Engineer: The target is a bacterial acyl carrier protein, with this sequence: MADFEKIKSIIVEQLGVDESEVNIDAHFINDLGADSLDTVELVMALEEEFGVEISDEIAEKIQTVGDVIKHIDSLKQ

The starting nanobody is: QVQLVESGGGLVQAGGSLRLSCAASGIIFSRFTMAWYRQDPGKQRALVARIYIRGRTDYDDSVKGRFTISRDNAKNTVHLQMNSLKPEDTAVYYCNAERVVGDLDYWGQGTQVTVSS

A model of the two together, with the target as the first chain:
Amino acid sequence: MADFEKIKSIIVEQLGVDESEVNIDAHFINDLGADSLDTVELVMALEEEFGVEISDEIAEKIQTVGDVIKHIDSLKQ
Amino acid sequence: QVQLVESGGGLVQAGGSLRLSCAASGIIFSRFTMAWYRQDPGKQRALVARIYIRGRTDYDDSVKGRFTISRDNAKNTVHLQMNSLKPEDTAVYYCNAERVVGDLDYWGQGTQVTVSS
């Protein structure tokens, strides 16, 4: 799992959750308490850190921490 | 240039209170996790309190219920209200600004807190 620890750290910083709540299966809205603004800001933070562009189509597919890892890995060249 | 400037330290009797302040410049303050650390002679800095960008806080167990961290994004300041002070709280206290995105980590010069019995 590339970059999981970095992605986890970004999620903790952006959402203000405990590190122990951030696992592969965690759902941003249902488990981590994200709202729609949180989701937008999280995507922007991920784009900045990893130097990628996350399209609206990909952003709509991101529901769990695992989704982030999968899509970031596929966008990195 | 990034600057973090602490103030509010000093000498106080046990049971007393102090309010530490940290003024930040050169950063977009609302994007940083802010924290207070302490350092005892010969030891590494240890986390005392942290406040995340959305306002959640974490405290070392030894200060829970006595210390309160707060931030004012309009004034670019973070504060540590230190109540019911004990001689064990004597240390140099440092302001810290951290942002995971970009691996940014900034420190103030430290302010001495001395609690006498």
């Amino acid at each position: 799992m590339a970059d999981f620890e970095k992605i986890k750290s970004i999620i903790v910083e952006q959402l203000g959750v405990d590190e122990s709540e951030v696992n592969i299966d965690a759902h941003f809205i249902n488990d981590l308490g994200a709202d729609s603004l949180d989701t937008v800001e999280l995507v922007m933070a991920l784009e900045e850190e990893f130097g990628v562009e996350i399209s609206d189509e990909i952003a709509e597919k991101i529901q769990t921490v695992g989704d982030v890892i999968k899509h970031i890995d596929s966008l990195k060249q | 240039q990034v600057q973090l400037v602490e103030s509010g330290g000093g000498l106080v009797q046990a049971g007393g209170s102090l309010r530490l302040s940290c003024a930040a410049s050169g950063i977009i303050f609302s994007r940083f996790t802010m924290a207070w650390y302490r350092q005892d002679p010969g030891k590494q800095r240890a986390l005392v309190a942290r406040i995340y960008i959305r306002g959640r806080t974490d405290y070392d167990d030894s200060v829970k219920g006595r210390f309160t961290i707060s931030r004012d994004n309009a004034k670019n300041t973070v504060h540590l209200q230190m109540n019911s002070l004990k001689p064990e709280d004597t240390a140099v206290y440092y302001c810290n600004a951290e942002r995971v995105v970009g691996d940014l980590d900034y420190w103030g010069q430290g302010t001495q807190v001395t609690v006498s019995s």

Analyst: All structures and outcomes here come from computation, not from experiment.

Engineer: Numbering each chain sequentially, the binder's Tyr52 in CDR2 rests against the target's Val12. Should Tyr52Phe bind worse than the starting design, our parent?

Analyst: No, it is predicted to bind about the same, so the parent stays. Phenylalanine only grazes Val12, but the hydroxyl seems dispensable.

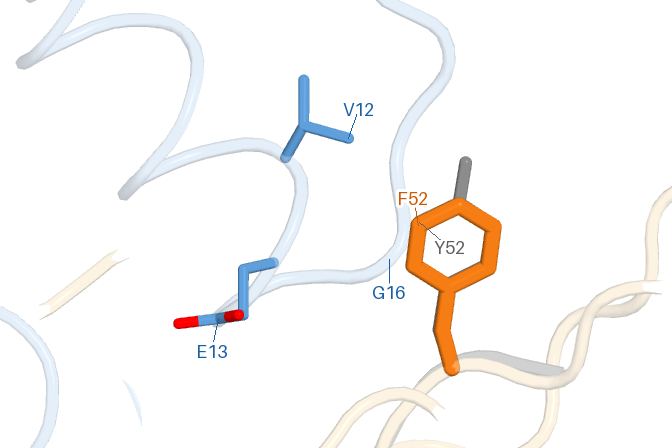
Tyr52Phe near target Val12, Glu13 and Gly16, with the old side chain gray, the new one orange and target residues blue. These views use one predicted model apiece and draw its polar contacts as dashes; a bond that most other predictions lack is treated as absent in the text.

Engineer: The binder's Asp58, also in CDR2, has no steady target contact. How would Asp58Lys change the interaction?

Analyst: It likely wouldn't, by the prediction, and is not kept. Lysine finds no lasting partner either, so the charge reversal is probably too remote to matter.

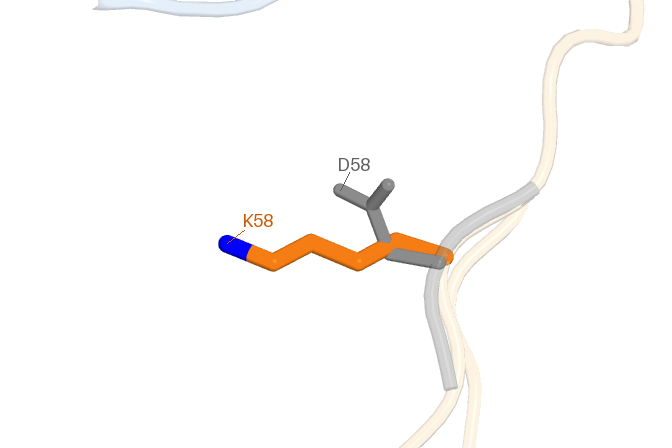
Asp58Lys, with no target residue close enough to draw.

Engineer: In CDR3, Glu98 just brushes the target's Glu13. Is Glu98Ser likely to be harmful?

Analyst: No, it is predicted to be beneficial, and this candidate becomes the parent. Serine also just brushes Glu13, so the contacts don't explain the gain. Removing a negative charge near an acidic target may ease repulsion.

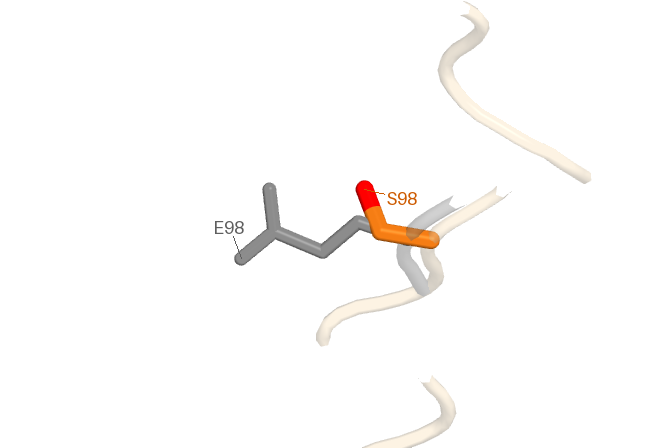
Glu98Ser, with no target residue close enough to draw.

Engineer: Gly102 in CDR3 makes a backbone hydrogen bond to the target's Glu49. After Gly102Phe, does the binder attach better?

Analyst: No, it is predicted to attach less well, so Gly102 stays. Phenylalanine keeps the bond and leans on the target's Glu48, but the binder's Ile53 loses contact with Glu13. A large nonpolar ring may suit this acidic spot poorly.

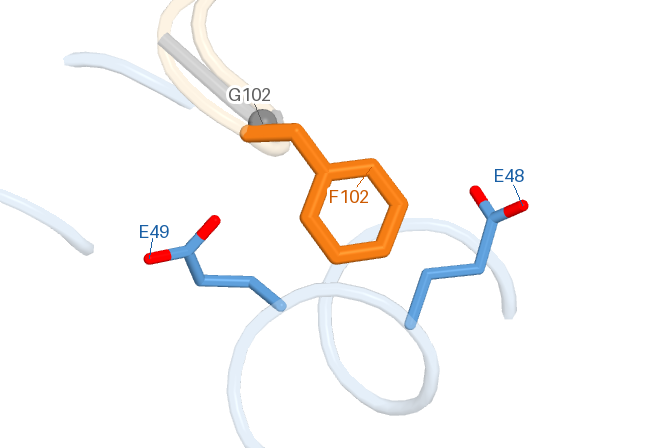
Gly102Phe beside target Glu48 and Glu49.

Engineer: Val100 in CDR3 lies against the target's helical Ser9, Ile10 and Glu13, and its backbone hydrogen-bonds to Glu13. Is Val100Ala a stronger binder than the parent?

Analyst: Yes, it is predicted to be stronger, and it becomes the parent. Alanine still touches Ser9 and Ile10, and its backbone now bonds to the target's Lys6 as well as Glu13. The smaller side chain probably lets the loop settle closer to the helix.

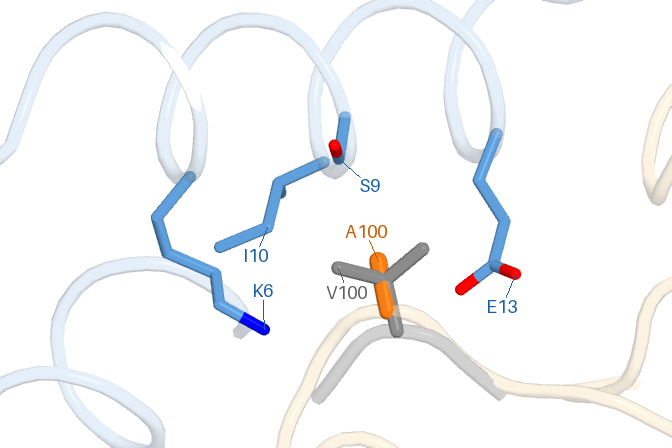
Val100Ala with target Lys6, Ser9, Ile10 and Glu13.

Engineer: Given those contacts of Ala100, should Ala100Trp bind worse than the parent?

Analyst: Yes, it is predicted to be far worse, so alanine stays. The binder can no longer be placed reliably on the target. Tryptophan probably cannot fit where the backbone approaches the helix so closely.

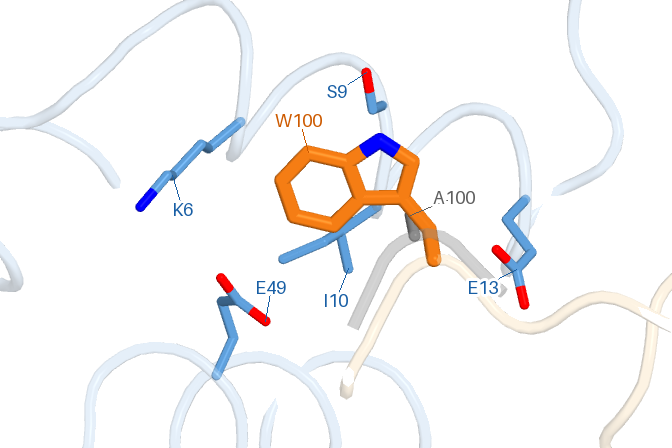
Ala100Trp with target Lys6, Ser9, Ile10, Glu13 and Glu49.

Engineer: Arg56 in CDR2 lies along the target's loop from Gly16 to Asp18, hydrogen-bonding to the backbone of Gly16 and Val17 and forming a salt bridge with Asp18. How would Arg56Lys change the interaction?

Analyst: Little change is predicted, and the parent stands. Lysine keeps only the contact and bond with Gly16, while the binder's Tyr52 picks up Glu13. A positive side chain reaching this loop may be enough.

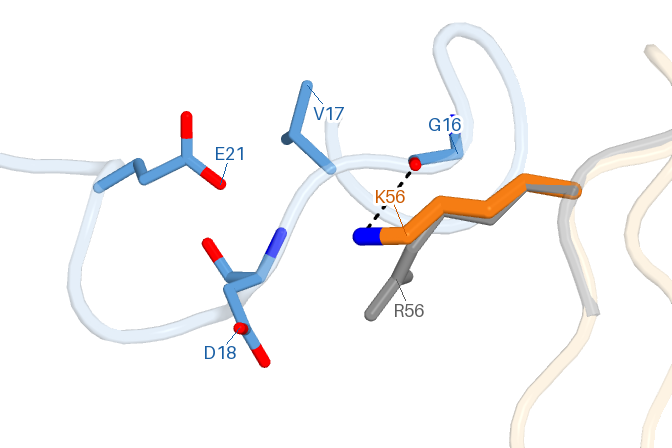
Arg56Lys beside target Gly16, Val17, Asp18 and Glu21.

Engineer: Back to Ala100, which touches the target's Ser9 and Ile10 and bonds to Lys6 and Glu13. Is Ala100Lys likely to be harmful?

Analyst: Yes, it is predicted to be very harmful and is dropped. No dependable binding arrangement emerges. Although lysine could complement Glu13, it is probably too long for this space, and the target's Lys6 may repel it.

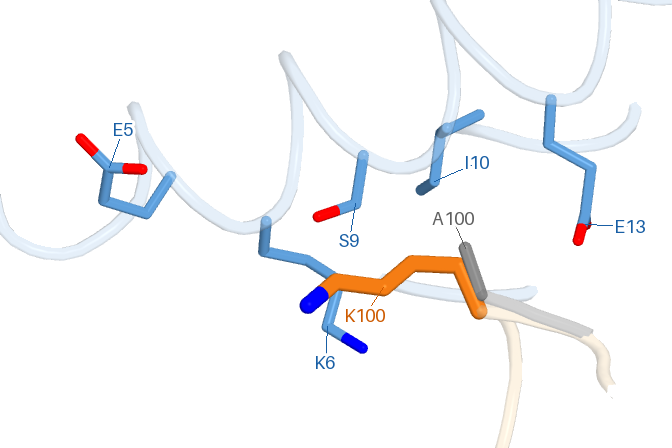
Ala100Lys laid onto the parent's pose, with target Lys6, Ser9, Ile10 and Glu13.

Engineer: Arg54 in CDR2 touches the target's Gln14, Leu15 and Asp38, bonds to the backbone of Leu15 and Gly33, and forms a salt bridge with Asp38. After Arg54Leu, does the binder attach better?

Analyst: No, it is predicted to attach far less well, so arginine stays. The binder's placement becomes uncertain. Leucine's side chain offers neither charge nor hydrogen bonds, which likely leaves Asp38 without a partner.

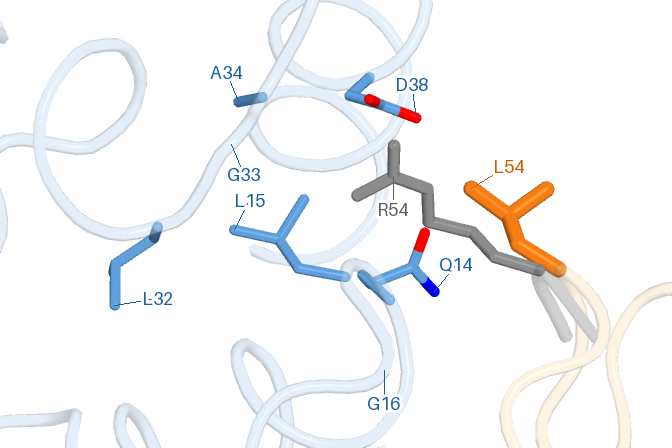
Arg54Leu laid onto the parent's pose, with target Gln14, Leu15, Gly33 and Asp38.

Engineer: In this parent, Tyr52 rests on the target's Val12 and Gly16. Is Tyr52Ser a stronger binder?

Analyst: No, it is predicted to be weaker and is set aside. Serine makes no steady target contact. The binder's Arg54 gains a bond to the Gln14 backbone but loses its packing there and its bond to Leu15, while Arg56 stops resting on Gly16. Since phenylalanine is tolerated, the ring probably helps seat CDR2.

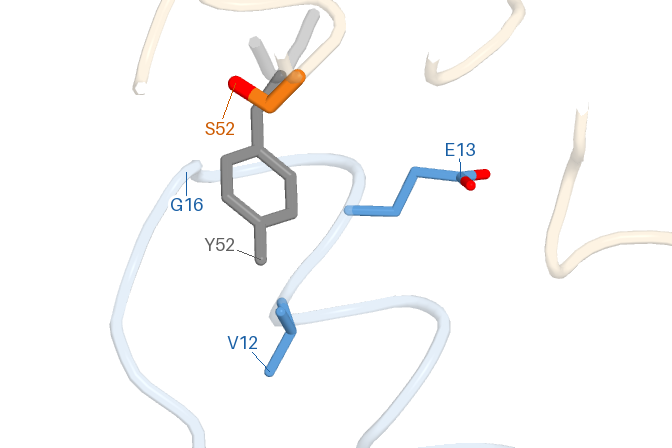
Tyr52Ser near target Val12, Glu13 and Gly16.

Engineer: Gly102 still offers only its backbone bond to the target's Glu49. Should Gly102His bind worse than the parent?

Analyst: No, it is predicted to bind better, and it becomes the parent. Histidine keeps the bond and lies against both Glu48 and Glu49. Its compact, polar ring may suit these acids better than phenylalanine's, though that candidate also had valine at position 100.

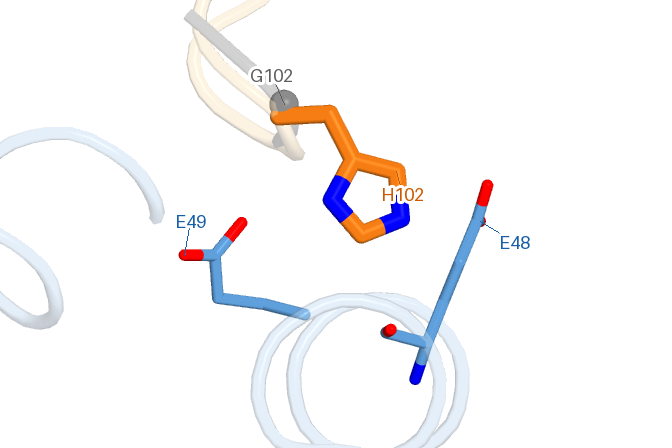
Gly102His beside target Glu48 and Glu49.

Engineer: Arg54 retains its salt bridge to the target's Asp38 and its contacts with Gln14, Leu15 and Gly33. How would Arg54Lys change the interaction?

Analyst: It is predicted to make little difference, so the parent stays. Lysine preserves only the salt bridge, which suggests that charge matters more here than arginine's other contacts.

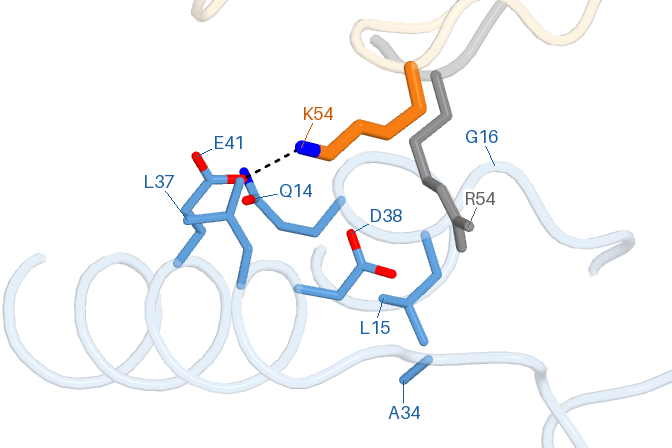
Arg54Lys with target Gln14, Leu15, Asp38 and Glu41.

Engineer: Val101 in CDR3 nestles among the target's helical Ile10, Ala45, Glu48 and Glu49. Is Val101Asn likely to be harmful?

Analyst: Yes, severe harm is predicted, and valine stays. The modelled complex no longer has a trustworthy arrangement. Ile10 and Ala45 offer a nonpolar seat, where burying an amide is probably costly.

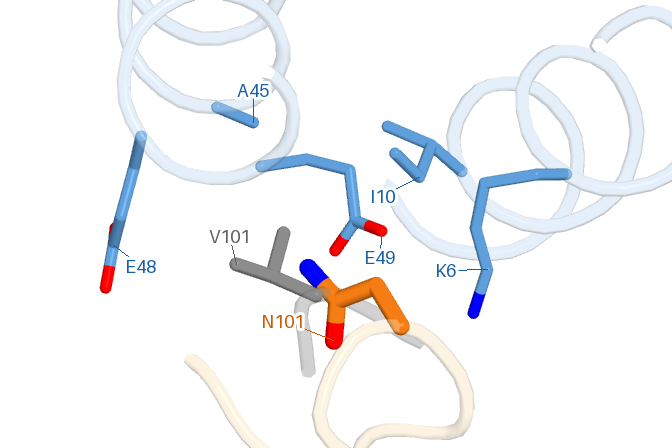
Val101Asn laid onto the parent's pose, with target Ile10, Ala45, Glu48 and Glu49.

Engineer: Arg56 now lies against the target's Gly16 and Val17 and bonds to their backbone. After Arg56Glu, does the binder attach better?

Analyst: No, it is predicted to attach far less well and is dropped. No reliable placement is found. Unlike arginine or lysine, glutamate cannot donate hydrogen bonds to backbone carbonyls, and the target's Asp18 may repel it.

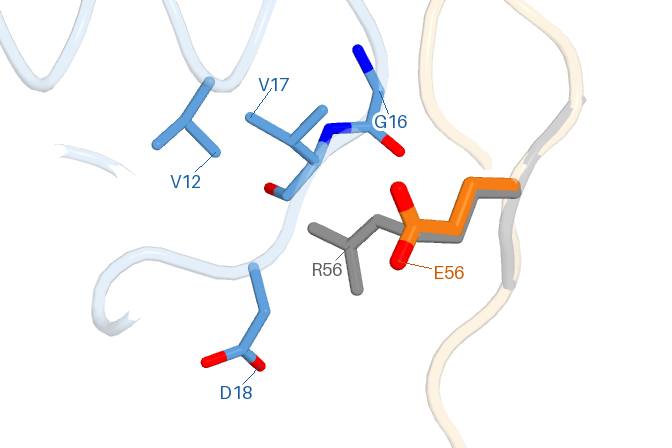
Arg56Glu laid onto the parent's pose, with target Val12, Gly16, Val17 and Asp18.

Engineer: His102 lies against the target's Glu48 and Glu49, with a backbone bond to Glu49. Is His102Tyr a stronger binder than the parent?

Analyst: No, it is predicted to be far weaker, so histidine stays. How the variant would sit is unclear. Together with phenylalanine, this suggests that larger, greasier rings fit poorly here, even with a hydroxyl.

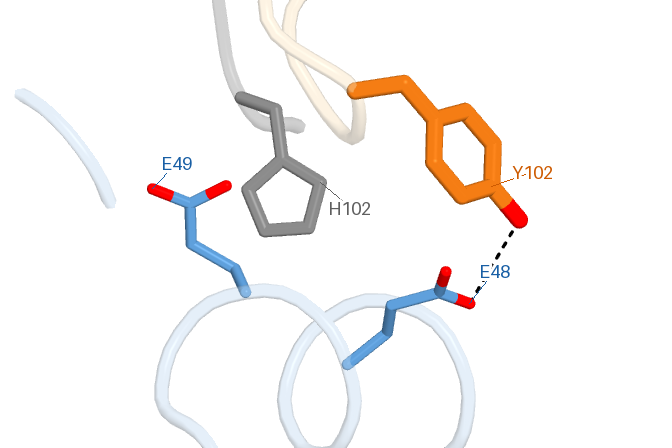
His102Tyr beside target Glu48 and Glu49.

Engineer: Thr33 in CDR1 hydrogen-bonds to the target's Glu13. Should Thr33Ile bind worse than the parent?

Analyst: Yes, it is predicted to be worse and is not kept. Isoleucine touches Glu13 without the bond, and the binder's Tyr52 and Arg56 lose their packing against Val12 and Val17, respectively. The hydroxyl probably both satisfies Glu13 and helps align the binder.

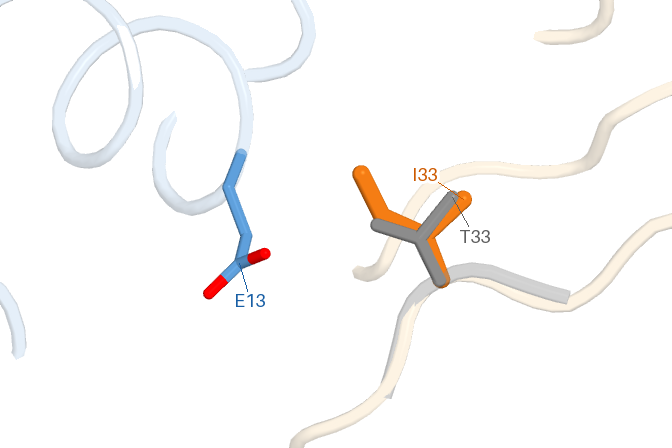
Thr33Ile beside target Glu13.

Engineer: Arg99 in CDR3 forms a salt bridge with the target's Glu48. How would Arg99Met change the interaction?

Analyst: It is predicted to weaken it greatly, so arginine stays. Methionine loses the bridge and merely skims Glu13, while the binder's Arg54 loses packing against Gln14 and Asp38. The charge pair may steady the wider interface.

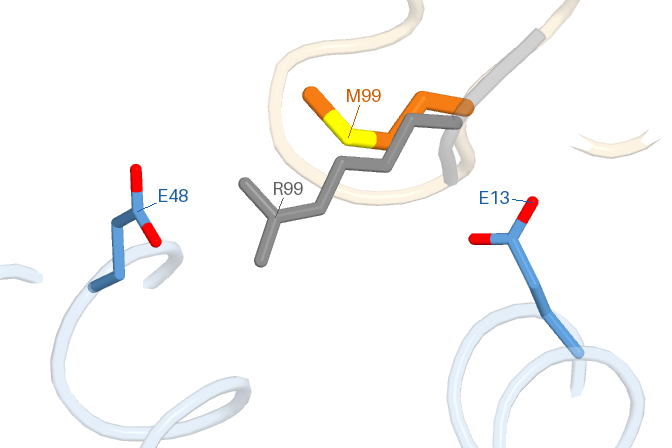
Arg99Met with target Glu13 and Glu48.

Engineer: Ile53 in CDR2 sits against the target's Glu13 and Gln14. Is Ile53Tyr likely to be harmful?

Analyst: Yes, it is predicted to be very harmful and is discarded. The binder has no convincing position on the target. The ring may be too bulky against this end of the helix.

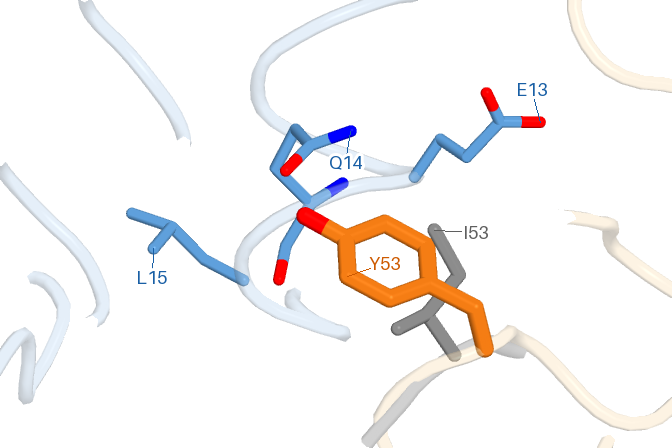
Ile53Tyr laid onto the parent's pose, with target Glu13, Gln14 and Leu15.

Engineer: Arg54 pairs with the target's Asp38 and contacts Gln14, Leu15 and Gly33. After Arg54Tyr, does the binder attach better?

Analyst: No, it is predicted to attach far less well, and the parent stands. Tyrosine touches Gln14 and hydrogen-bonds to the target's Glu41, but the salt bridge is gone. With lysine tolerated and leucine not, positive charge looks like the requirement.

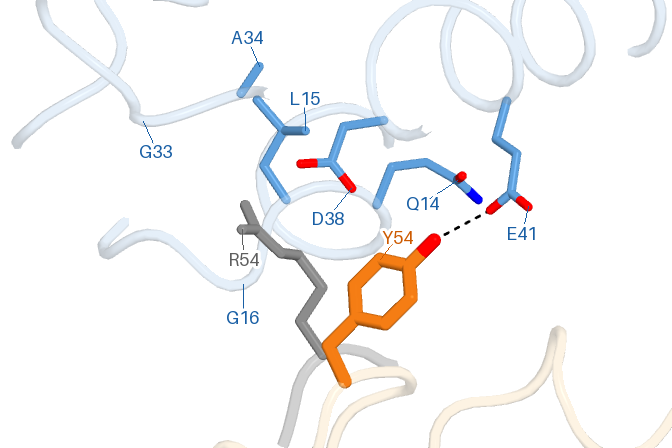
Arg54Tyr with target Gln14, Leu15, Asp38 and Glu41.

Engineer: Which design comes out best overall?

Analyst: The one carrying Glu98Ser, Val100Ala and Gly102His, all in CDR3. It has a confidently modelled interface and is predicted to bind far better than the start. Its sequence is: QVQLVESGGGLVQAGGSLRLSCAASGIIFSRFTMAWYRQDPGKQRALVARIYIRGRTDYDDSVKGRFTISRDNAKNTVHLQMNSLKPEDTAVYYCNASRAVHDLDYWGQGTQVTVSS

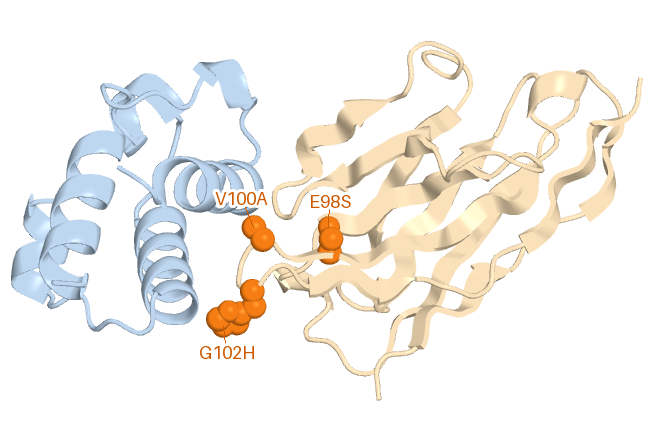
The whole final complex, with the target pale blue, the binder pale orange and the side chains that differ from the start as orange spheres.

Engineer: What does this target want from a binder?

Analyst: The predictions favor positive side chains and hydrogen-bond donors around a closely fitting CDR3. Binder position 54 wants arginine or lysine for the target's Asp38, position 56 either of those for the Gly16 loop, and position 99 arginine for Glu48. Thr33 supplies a hydroxyl to Glu13. The binder's Asp103 pairs with the target's Lys6, though no substitution tests it.

For fit, they favor an aromatic ring at binder position 52, isoleucine at 53, small alanine at 100, nonpolar valine at 101 and histidine at 102, with serine over glutamate at 98. They argue against losing the charge at 54 or 99, placing an acid at 56, removing the hydroxyl at 33 or the ring at 52, making 101 polar, and putting bulk at 53 or 100 or a larger ring at 102.